A phenylalanine on a short helix, two positions from an aspartate, marked the binding site on the D-alanyl carrier protein of Staphylococcus aureus. An antibody Fv was edited against this site. Every structure and binding outcome was computed, and none was measured.

Target sequence: MEFREQVLNLLAEVAENDIVKENPDVEIFEEGIIDSFQTVGLLLEIQNKLDIEVSIMDFDRDEWATPNKIVEALEELR

Starting Fv: VH: QVQLVQSGAEVKKPGSSVKVSCKASGGTFSSNYIHWVRQAPGQGLEWIGRIIFKSGTTNYNQKFKGRATITADKSTSTAYMELSSLRSEDTAVYYCAREDVLKNFAFDYWGQGTLVTVSS VL: QIQLTQSPSSLSASVGDRVTITCSASSSVYLLYWYQQKPGKAPKAWIYYTSNLESGVPSRFSGSGSGTDYTLTISSLQPEDFATYYCQQLSSLPATFGGGTKVEIK

The predicted pose of the binder on its target:
Amino acid sequence: MEFREQVLNLLAEVAENDIVKENPDVEIFEEGIIDSFQTVGLLLEIQNKLDIEVSIMDFDRDEWATPNKIVEALEELR
Amino acid sequence: QVQLVQSGAEVKKPGSSVKVSCKASGGTFSSNYIHWVRQAPGQGLEWIGRIIFKSGTTNYNQKFKGRATITADKSTSTAYMELSSLRSEDTAVYYCAREDVLKNFAFDYWGQGTLVTVSS
Amino acid sequence: QIQLTQSPSSLSASVGDRVTITCSASSSVYLLYWYQQKPGKAPKAWIYYTSNLESGVPSRFSGSGSGTDYTLTISSLQPEDFATYYCQQLSSLPATFGGGTKVEIK
């Protein structure tokens, strides 16, 4: 499975919403698809399933505003 | 600079409803979550609920579910919180607060507060 | 729902004293915040992510902790630090605040 697909599947699981796969340019925080209460869980799942450690201190909701941007950001960290 | 301006103080009777407004000045709410928090006299802060301004999605503290209704009017950059079936223990200052979706999740701007007094 | 218990509920200290306020959570939290509130005013965001100062917050303030136990420390208390301080969590719905700690200057 390609890395992009792994990331999009993970985002859909955390959001409990397939919109992230159907429209990977959706504004996930502005639309509340993944909100403040889900953010710690997102970072933990990225570490557990993708083996990429992202500190909340390095987390930037603007840089991570869409599924495509998250894929891009995680590509740079892998 | 964004300011949150709330509607004025209200005196209500038990069993009635109140609707408090919170308007953005010097900016918009379009990329924000708007929270409602109350503070009874001499007491701490209590979270009521939140609206995601762009989508209209709401979440409520279970304590207020069924009595609180949070809405938004995008055309006026205004959020509203309505509390029904008022009781004397609902006497409090009601605040709206902004969470900027692109920052650190803190409530970075607060309205001035609206005193709601519920008395016979 | 995660309960936050602050201690002490109030304190008096002299200018220059080191002051420590604690916040204990009923279960593990990650997104722990502190707010300062002065009488008659809305709260102000003060510390985010446990230990990071909001813009304009003096460096005499610090935060620390993990899991269930968190602290706010003022290394050298100043007269303008008279306020009530609240901790807050956003790790789980509903958002909750601690009961507050009122800091008075002797």

The prefixes H: and L: mark the antibody's heavy and light chains, each numbered sequentially; target residues have no prefix. Initially, CDR-L3 lay against that phenylalanine, Phe37. The heavy chain met Glu30, Glu31, Asp35 and Arg61, while CDR-L1 and CDR-L2 covered Val40, Ile56 and Met57. Each step was compared with the parent sequence, the best design up to that point.

## Step 1

Changing H:phenylalanine 105 to glutamine, L:serine 91 to glycine and L:leucine 93 to asparagine raised predicted affinity. In CDR-H3, the phenylalanine had rested against Ser36, Thr39 and Arg61. Glutamine hydrogen-bonded to the latter two, suggesting that an amide suited this polar patch. L:Gly91 still only grazed Phe37, and L:Asn93 retained the leucine's contact with it. The edits' separate contributions were unresolved, and all three were carried forward.

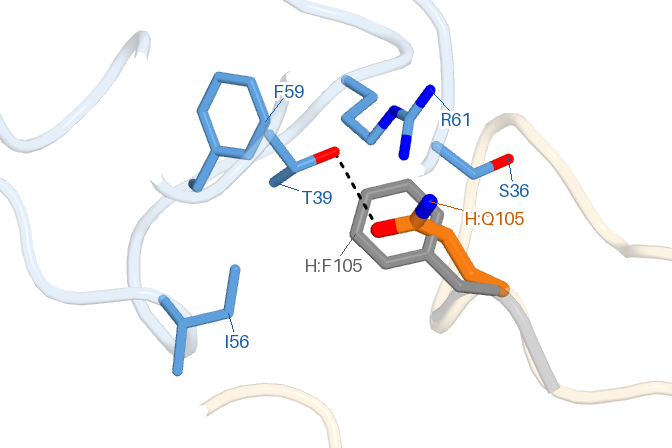
H:phenylalanine 105 to glutamine near Ser36, Thr39 and Arg61, with the old side chain gray, the new one orange and target residues blue. Only one of the repeated predictions is pictured each time, with dashes for its possible hydrogen bonds; the text follows the consensus of the predictions, so the two can differ.

## Step 2

A variant combining H:serine 31 to histidine, L:asparagine 52 to isoleucine and L:asparagine 93 to methionine ranked lower. The three positions kept their respective partners, Glu30, Met57 and Phe37. However, Arg61 lost its contacts with H:Val101 and H:Leu102 while gaining a salt bridge to H:Glu99, so the cost may have been indirect. The parent sequence was retained.

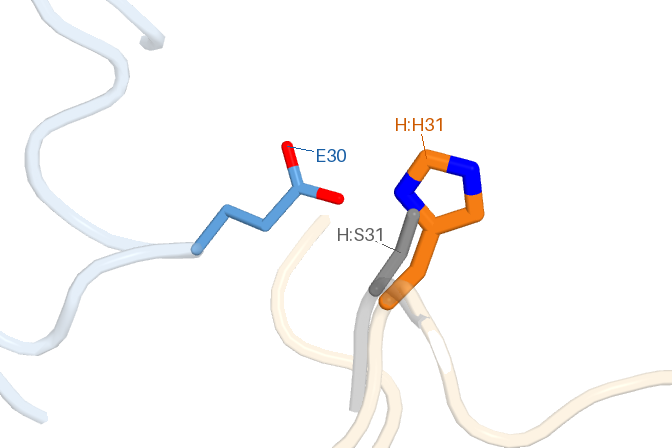
H:serine 31 to histidine beside Glu30.

## Step 3

With H:tyrosine 33 to glutamate, H:isoleucine 52 to histidine and H:lysine 103 to aspartate, predicted binding was weaker. The CDR-H1 tyrosine had hydrogen-bonded to the Phe29 backbone and leaned on Asp35. Glutamate lost that bond and brought a negative charge toward an acidic surface. This may have outweighed the new backbone hydrogen bonds involving H:His52 and H:Asp103. None of the edits was kept.

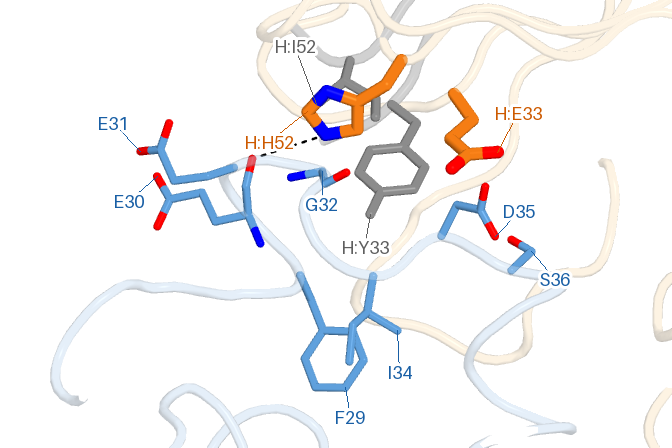
H:isoleucine 52 to histidine and H:tyrosine 33 to glutamate near Phe29, Glu30, Gly32 and Asp35.

## Step 4

The edits H:isoleucine 52 to aspartate, H:asparagine 59 to isoleucine and H:glutamine 105 to tryptophan ranked far worse and were dropped. The complex could not be modelled reliably, leaving the new contacts unknown. In the parent sequence, H:Ile52 lay against Glu31 and Gly32, where a carboxylate might be repelled, and H:Gln105 made hydrogen bonds that a bulky indole might not reproduce.

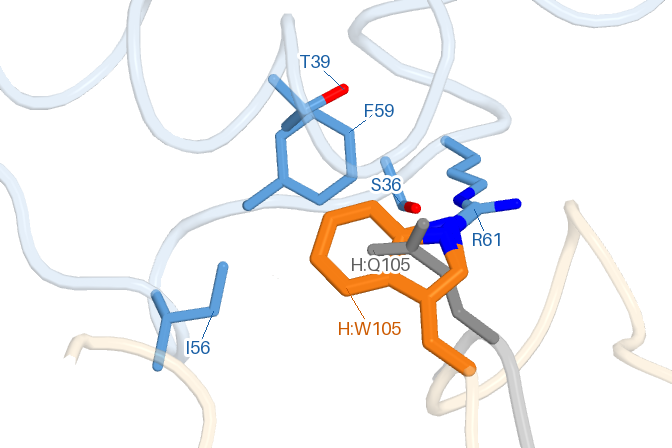
H:glutamine 105 to tryptophan, shown with Thr39, Phe59 and Arg61.

## Step 5

Editing H:tyrosine 33 to tryptophan, H:isoleucine 52 to histidine and H:glutamine 105 to asparagine made predicted affinity fall sharply. Tryptophan stayed against Asp35 but lacked the tyrosine's bond to Phe29. The shorter asparagine bonded to Arg61 but no longer to Thr39. Although histidine found the Glu30 backbone, H:Lys54 lost its salt bridge to that residue. These polar losses probably added up, and the parent sequence stood.

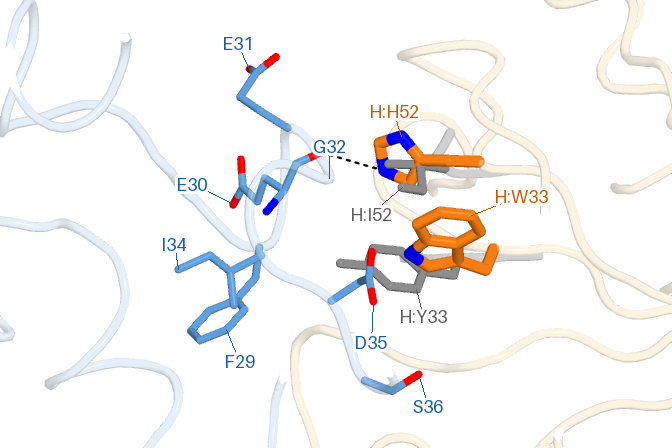
H:isoleucine 52 to histidine and H:tyrosine 33 to tryptophan near Phe29, Glu30 and Asp35.

## Step 6

Together, H:tyrosine 33 to methionine and L:asparagine 52 to isoleucine ranked far lower, and neither was adopted. No dependable binding geometry emerged. Methionine has no hydroxyl to offer the Phe29 backbone, which is a plausible cause, although the CDR-L2 edit beside Met57 could also have contributed.

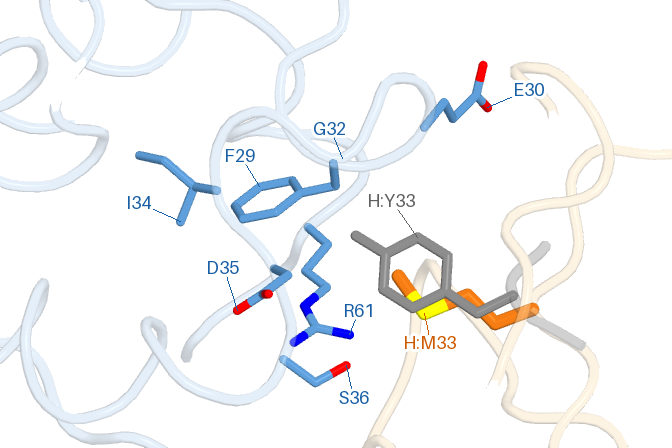
H:tyrosine 33 to methionine, shown with Phe29, Gly32 and Asp35.

## Step 7

After H:valine 101 to phenylalanine and H:glutamine 105 to serine, predicted binding was much weaker. H:Phe101 preserved the valine's contact with Phe29 and its backbone bond to Arg61, and also reached Glu30. Serine, by contrast, made no stable contact, apparently being too short to reach Thr39 and Arg61. The added bulk at H:101 may also have mattered. Both edits were discarded.

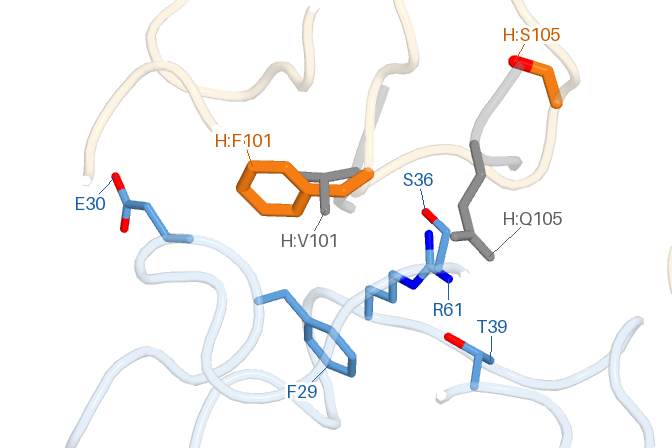
H:valine 101 to phenylalanine and H:glutamine 105 to serine near Phe29, Thr39 and Arg61.

## Step 8

The pair H:leucine 102 to aspartate and L:leucine 31 to methionine ranked much worse. H:Leu102 had nestled against Glu30, Arg61 and Asp62. Aspartate placed a like charge close to both acids, making repulsion a likely explanation. In CDR-L1, methionine kept contact with Ile56 but gave up Val40. The parent sequence was unchanged.

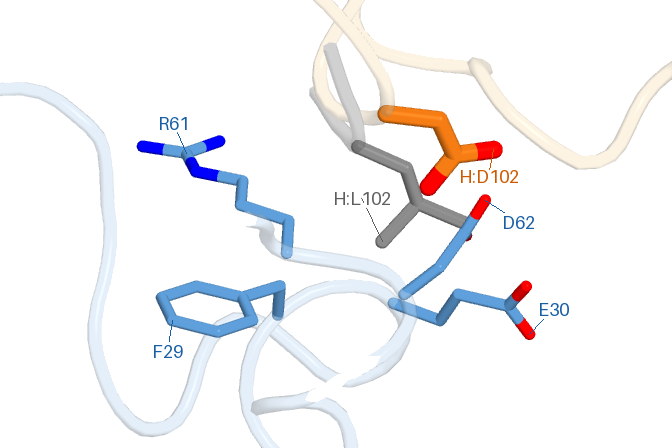
H:leucine 102 to aspartate near Glu30, Arg61 and Asp62.

## Step 9

On changing H:isoleucine 52 to glutamine, H:valine 101 to glutamine and L:asparagine 93 to valine, predicted affinity fell steeply. The antibody's placement was too uncertain for contacts to explain the result. Both heavy-chain edits made nonpolar contact residues polar, which could have been costly where H:Val101 had met Phe29. The set was not retained.

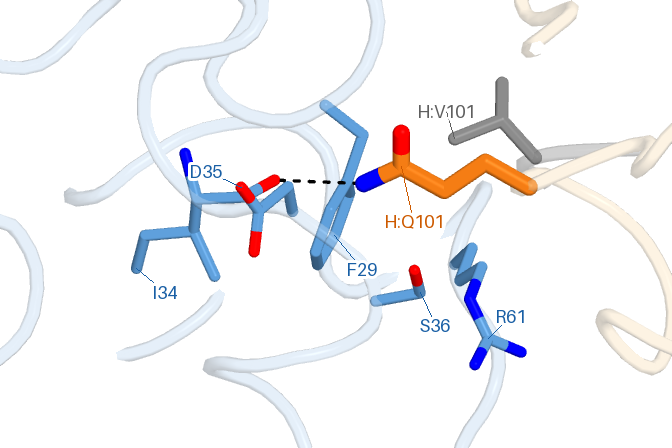
H:valine 101 to glutamine, shown with Phe29, Ser36 and Arg61.

## Step 10

The variant carrying H:phenylalanine 53 to leucine and H:lysine 103 to glycine ranked higher and became the parent sequence. The lysine had only brushed Arg61, whereas glycine hydrogen-bonded to it through the backbone. Removing a positive charge near the arginine, or freeing the CDR-H3 backbone, may have helped. Neither residue at H:53 held a steady contact, so any contribution there went unexplained.

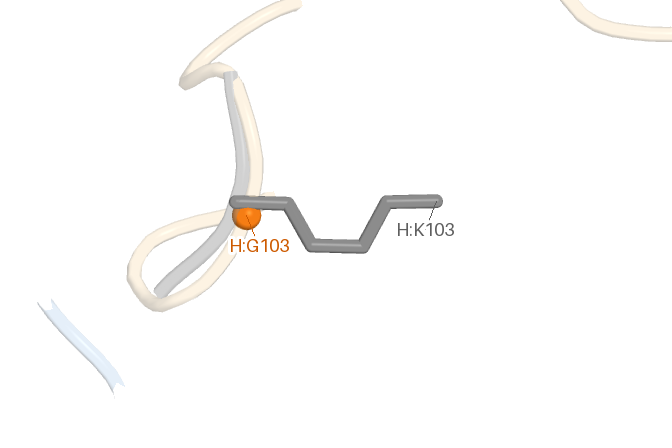
H:lysine 103 to glycine, with no target residue near enough to be drawn.

## Step 11

Combining H:arginine 50 to isoleucine, H:glutamate 99 to asparagine and the framework edit L:tyrosine 48 to phenylalanine gave far weaker predicted binding. No trustworthy pose was obtained. The heavy-chain edits removed the salt-bridge partner of Asp35 and altered the hydrogen-bond partner of Ser36, either of which could have hurt; L:Tyr48 had scarcely met Met57. All three were set aside.

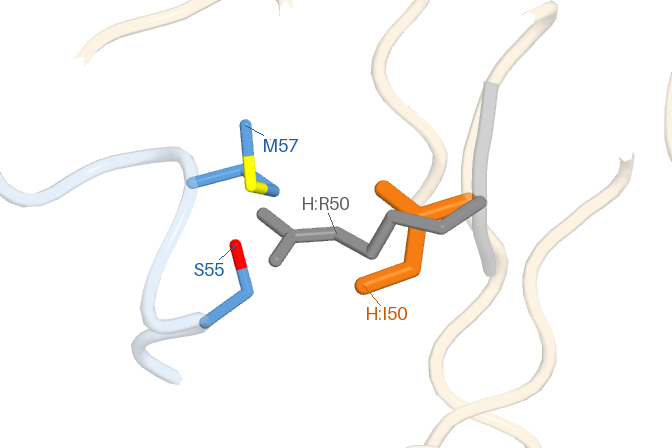
H:arginine 50 to isoleucine, with the old binder overlaid on the new pose and target residues Ser55 and Met57 drawn.

## Step 12

With H:arginine 50 to methionine and H:asparagine 59 to arginine, predicted affinity rose. The salt bridge to Asp35 moved within CDR-H2, from H:50 to H:59, where asparagine had made only glancing contact. H:Arg59 also lay against Phe37, while H:Met50 maintained packing with both Asp35 and Phe37. The contrast with step 11 suggested that Asp35 needed a positive partner, which either position could supply. Both edits were carried forward.

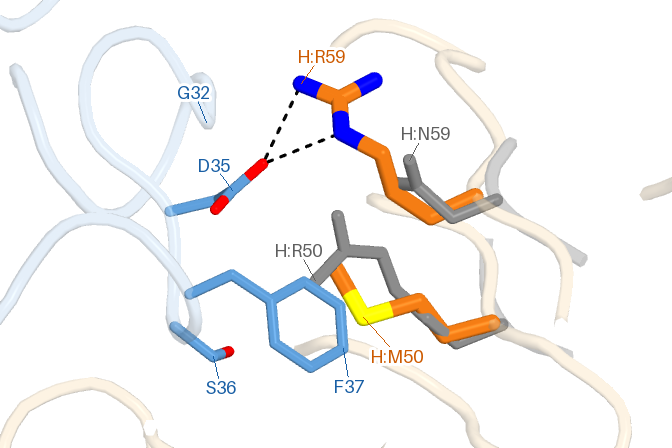
H:arginine 50 to methionine and H:asparagine 59 to arginine beside Asp35 and Phe37.

## Step 13

Reverting H:glycine 103 to lysine and H:glutamine 105 to phenylalanine gave a design that ranked far lower. In this comparison, both glycine and lysine at H:103 made only marginal contact with Arg61. Phenylalanine touched Ser36, Thr39, Phe59 and Arg61 but lost the glutamine's hydrogen bond to Arg61. Broader packing apparently did not offset that loss, the restored lysine, or both. The parent sequence was kept.

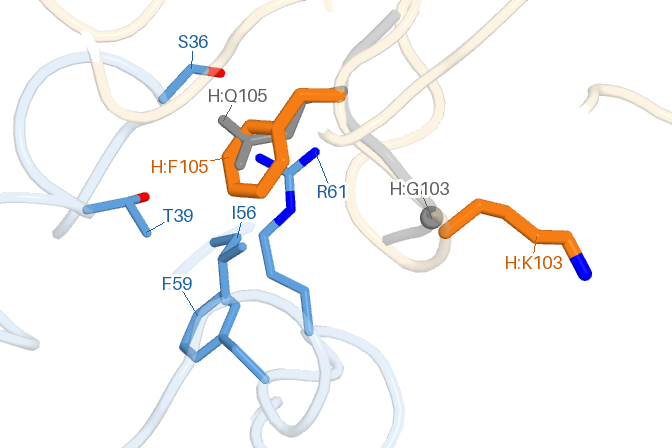
H:glutamine 105 to phenylalanine and H:glycine 103 to lysine, shown with Thr39, Phe59 and Arg61.

## Step 14

The edits H:serine 55 to lysine and H:leucine 102 to lysine ranked worse and were not kept. H:Lys55 touched Glu31 but lacked the serine's hydrogen bond to its backbone. H:Lys102 traded the leucine's packing for a salt bridge to Glu27, and H:Lys54 lost its bridge to Glu30. Even on this acidic surface, added positive charge seemed a poor substitute for the existing fit.

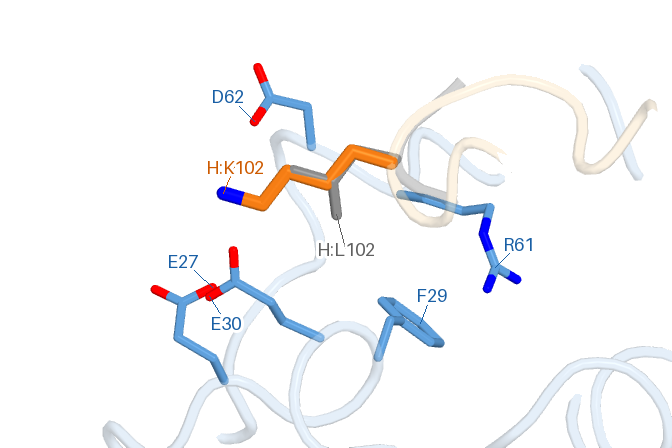
H:leucine 102 to lysine near Glu27, Glu30, Arg61 and Asp62.

## Final design and site preferences

The best design came from step 12 and ranked far higher than the start, with a confidently predicted interface. It had acquired H:Met50, H:Leu53, H:Arg59, H:Gly103, H:Gln105, L:Gly91 and L:Asn93.

Final Fv: VH: QVQLVQSGAEVKKPGSSVKVSCKASGGTFSSNYIHWVRQAPGQGLEWIGMIILKSGTTRYNQKFKGRATITADKSTSTAYMELSSLRSEDTAVYYCAREDVLGNQAFDYWGQGTLVTVSS VL: QIQLTQSPSSLSASVGDRVTITCSASSSVYLLYWYQQKPGKAPKAWIYYTSNLESGVPSRFSGSGSGTDYTLTISSLQPEDFATYYCQQLGSNPATFGGGTKVEIK

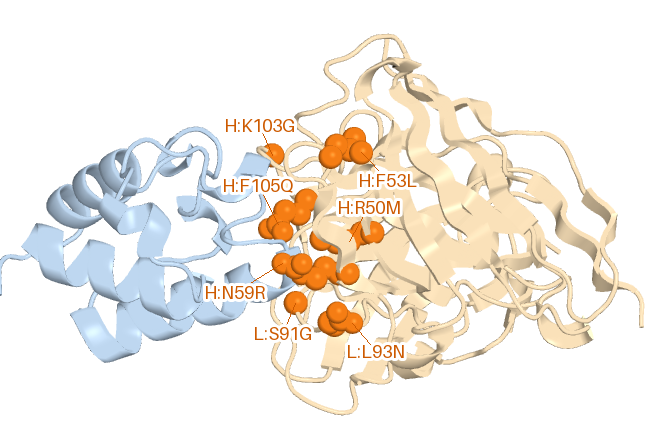
The final complex, with the target pale blue, the binder pale orange and side chains that differ from the start as orange spheres.

Because edits always came in groups, preferences at single positions remained inferences. Along the acidic stretch, the predictions favored precisely placed partners: arginine at H:59 or H:50 for Asp35, lysine at H:54 for Glu30, and tyrosine at H:33 and serine at H:55 for the target backbone. Around Phe29 and Arg61, they favored aliphatic residues at H:101 and H:102, glycine at H:103 and an amide of glutamine's length at H:105. Phe37 was enclosed by H:Trp47, H:Met50, H:Arg59, L:Leu90 and L:Asn93, while L:Tyr30, L:Leu31 and L:Tyr49 covered the hydrophobic patch of Val40, Ile56 and Met57.

The predictions disfavored designs that put acids at H:33, H:52 or H:102, replaced H:Tyr33, H:Ile52 or H:Gln105, left Asp35 without a positive partner, or added lysines at the expense of established packing and hydrogen bonds.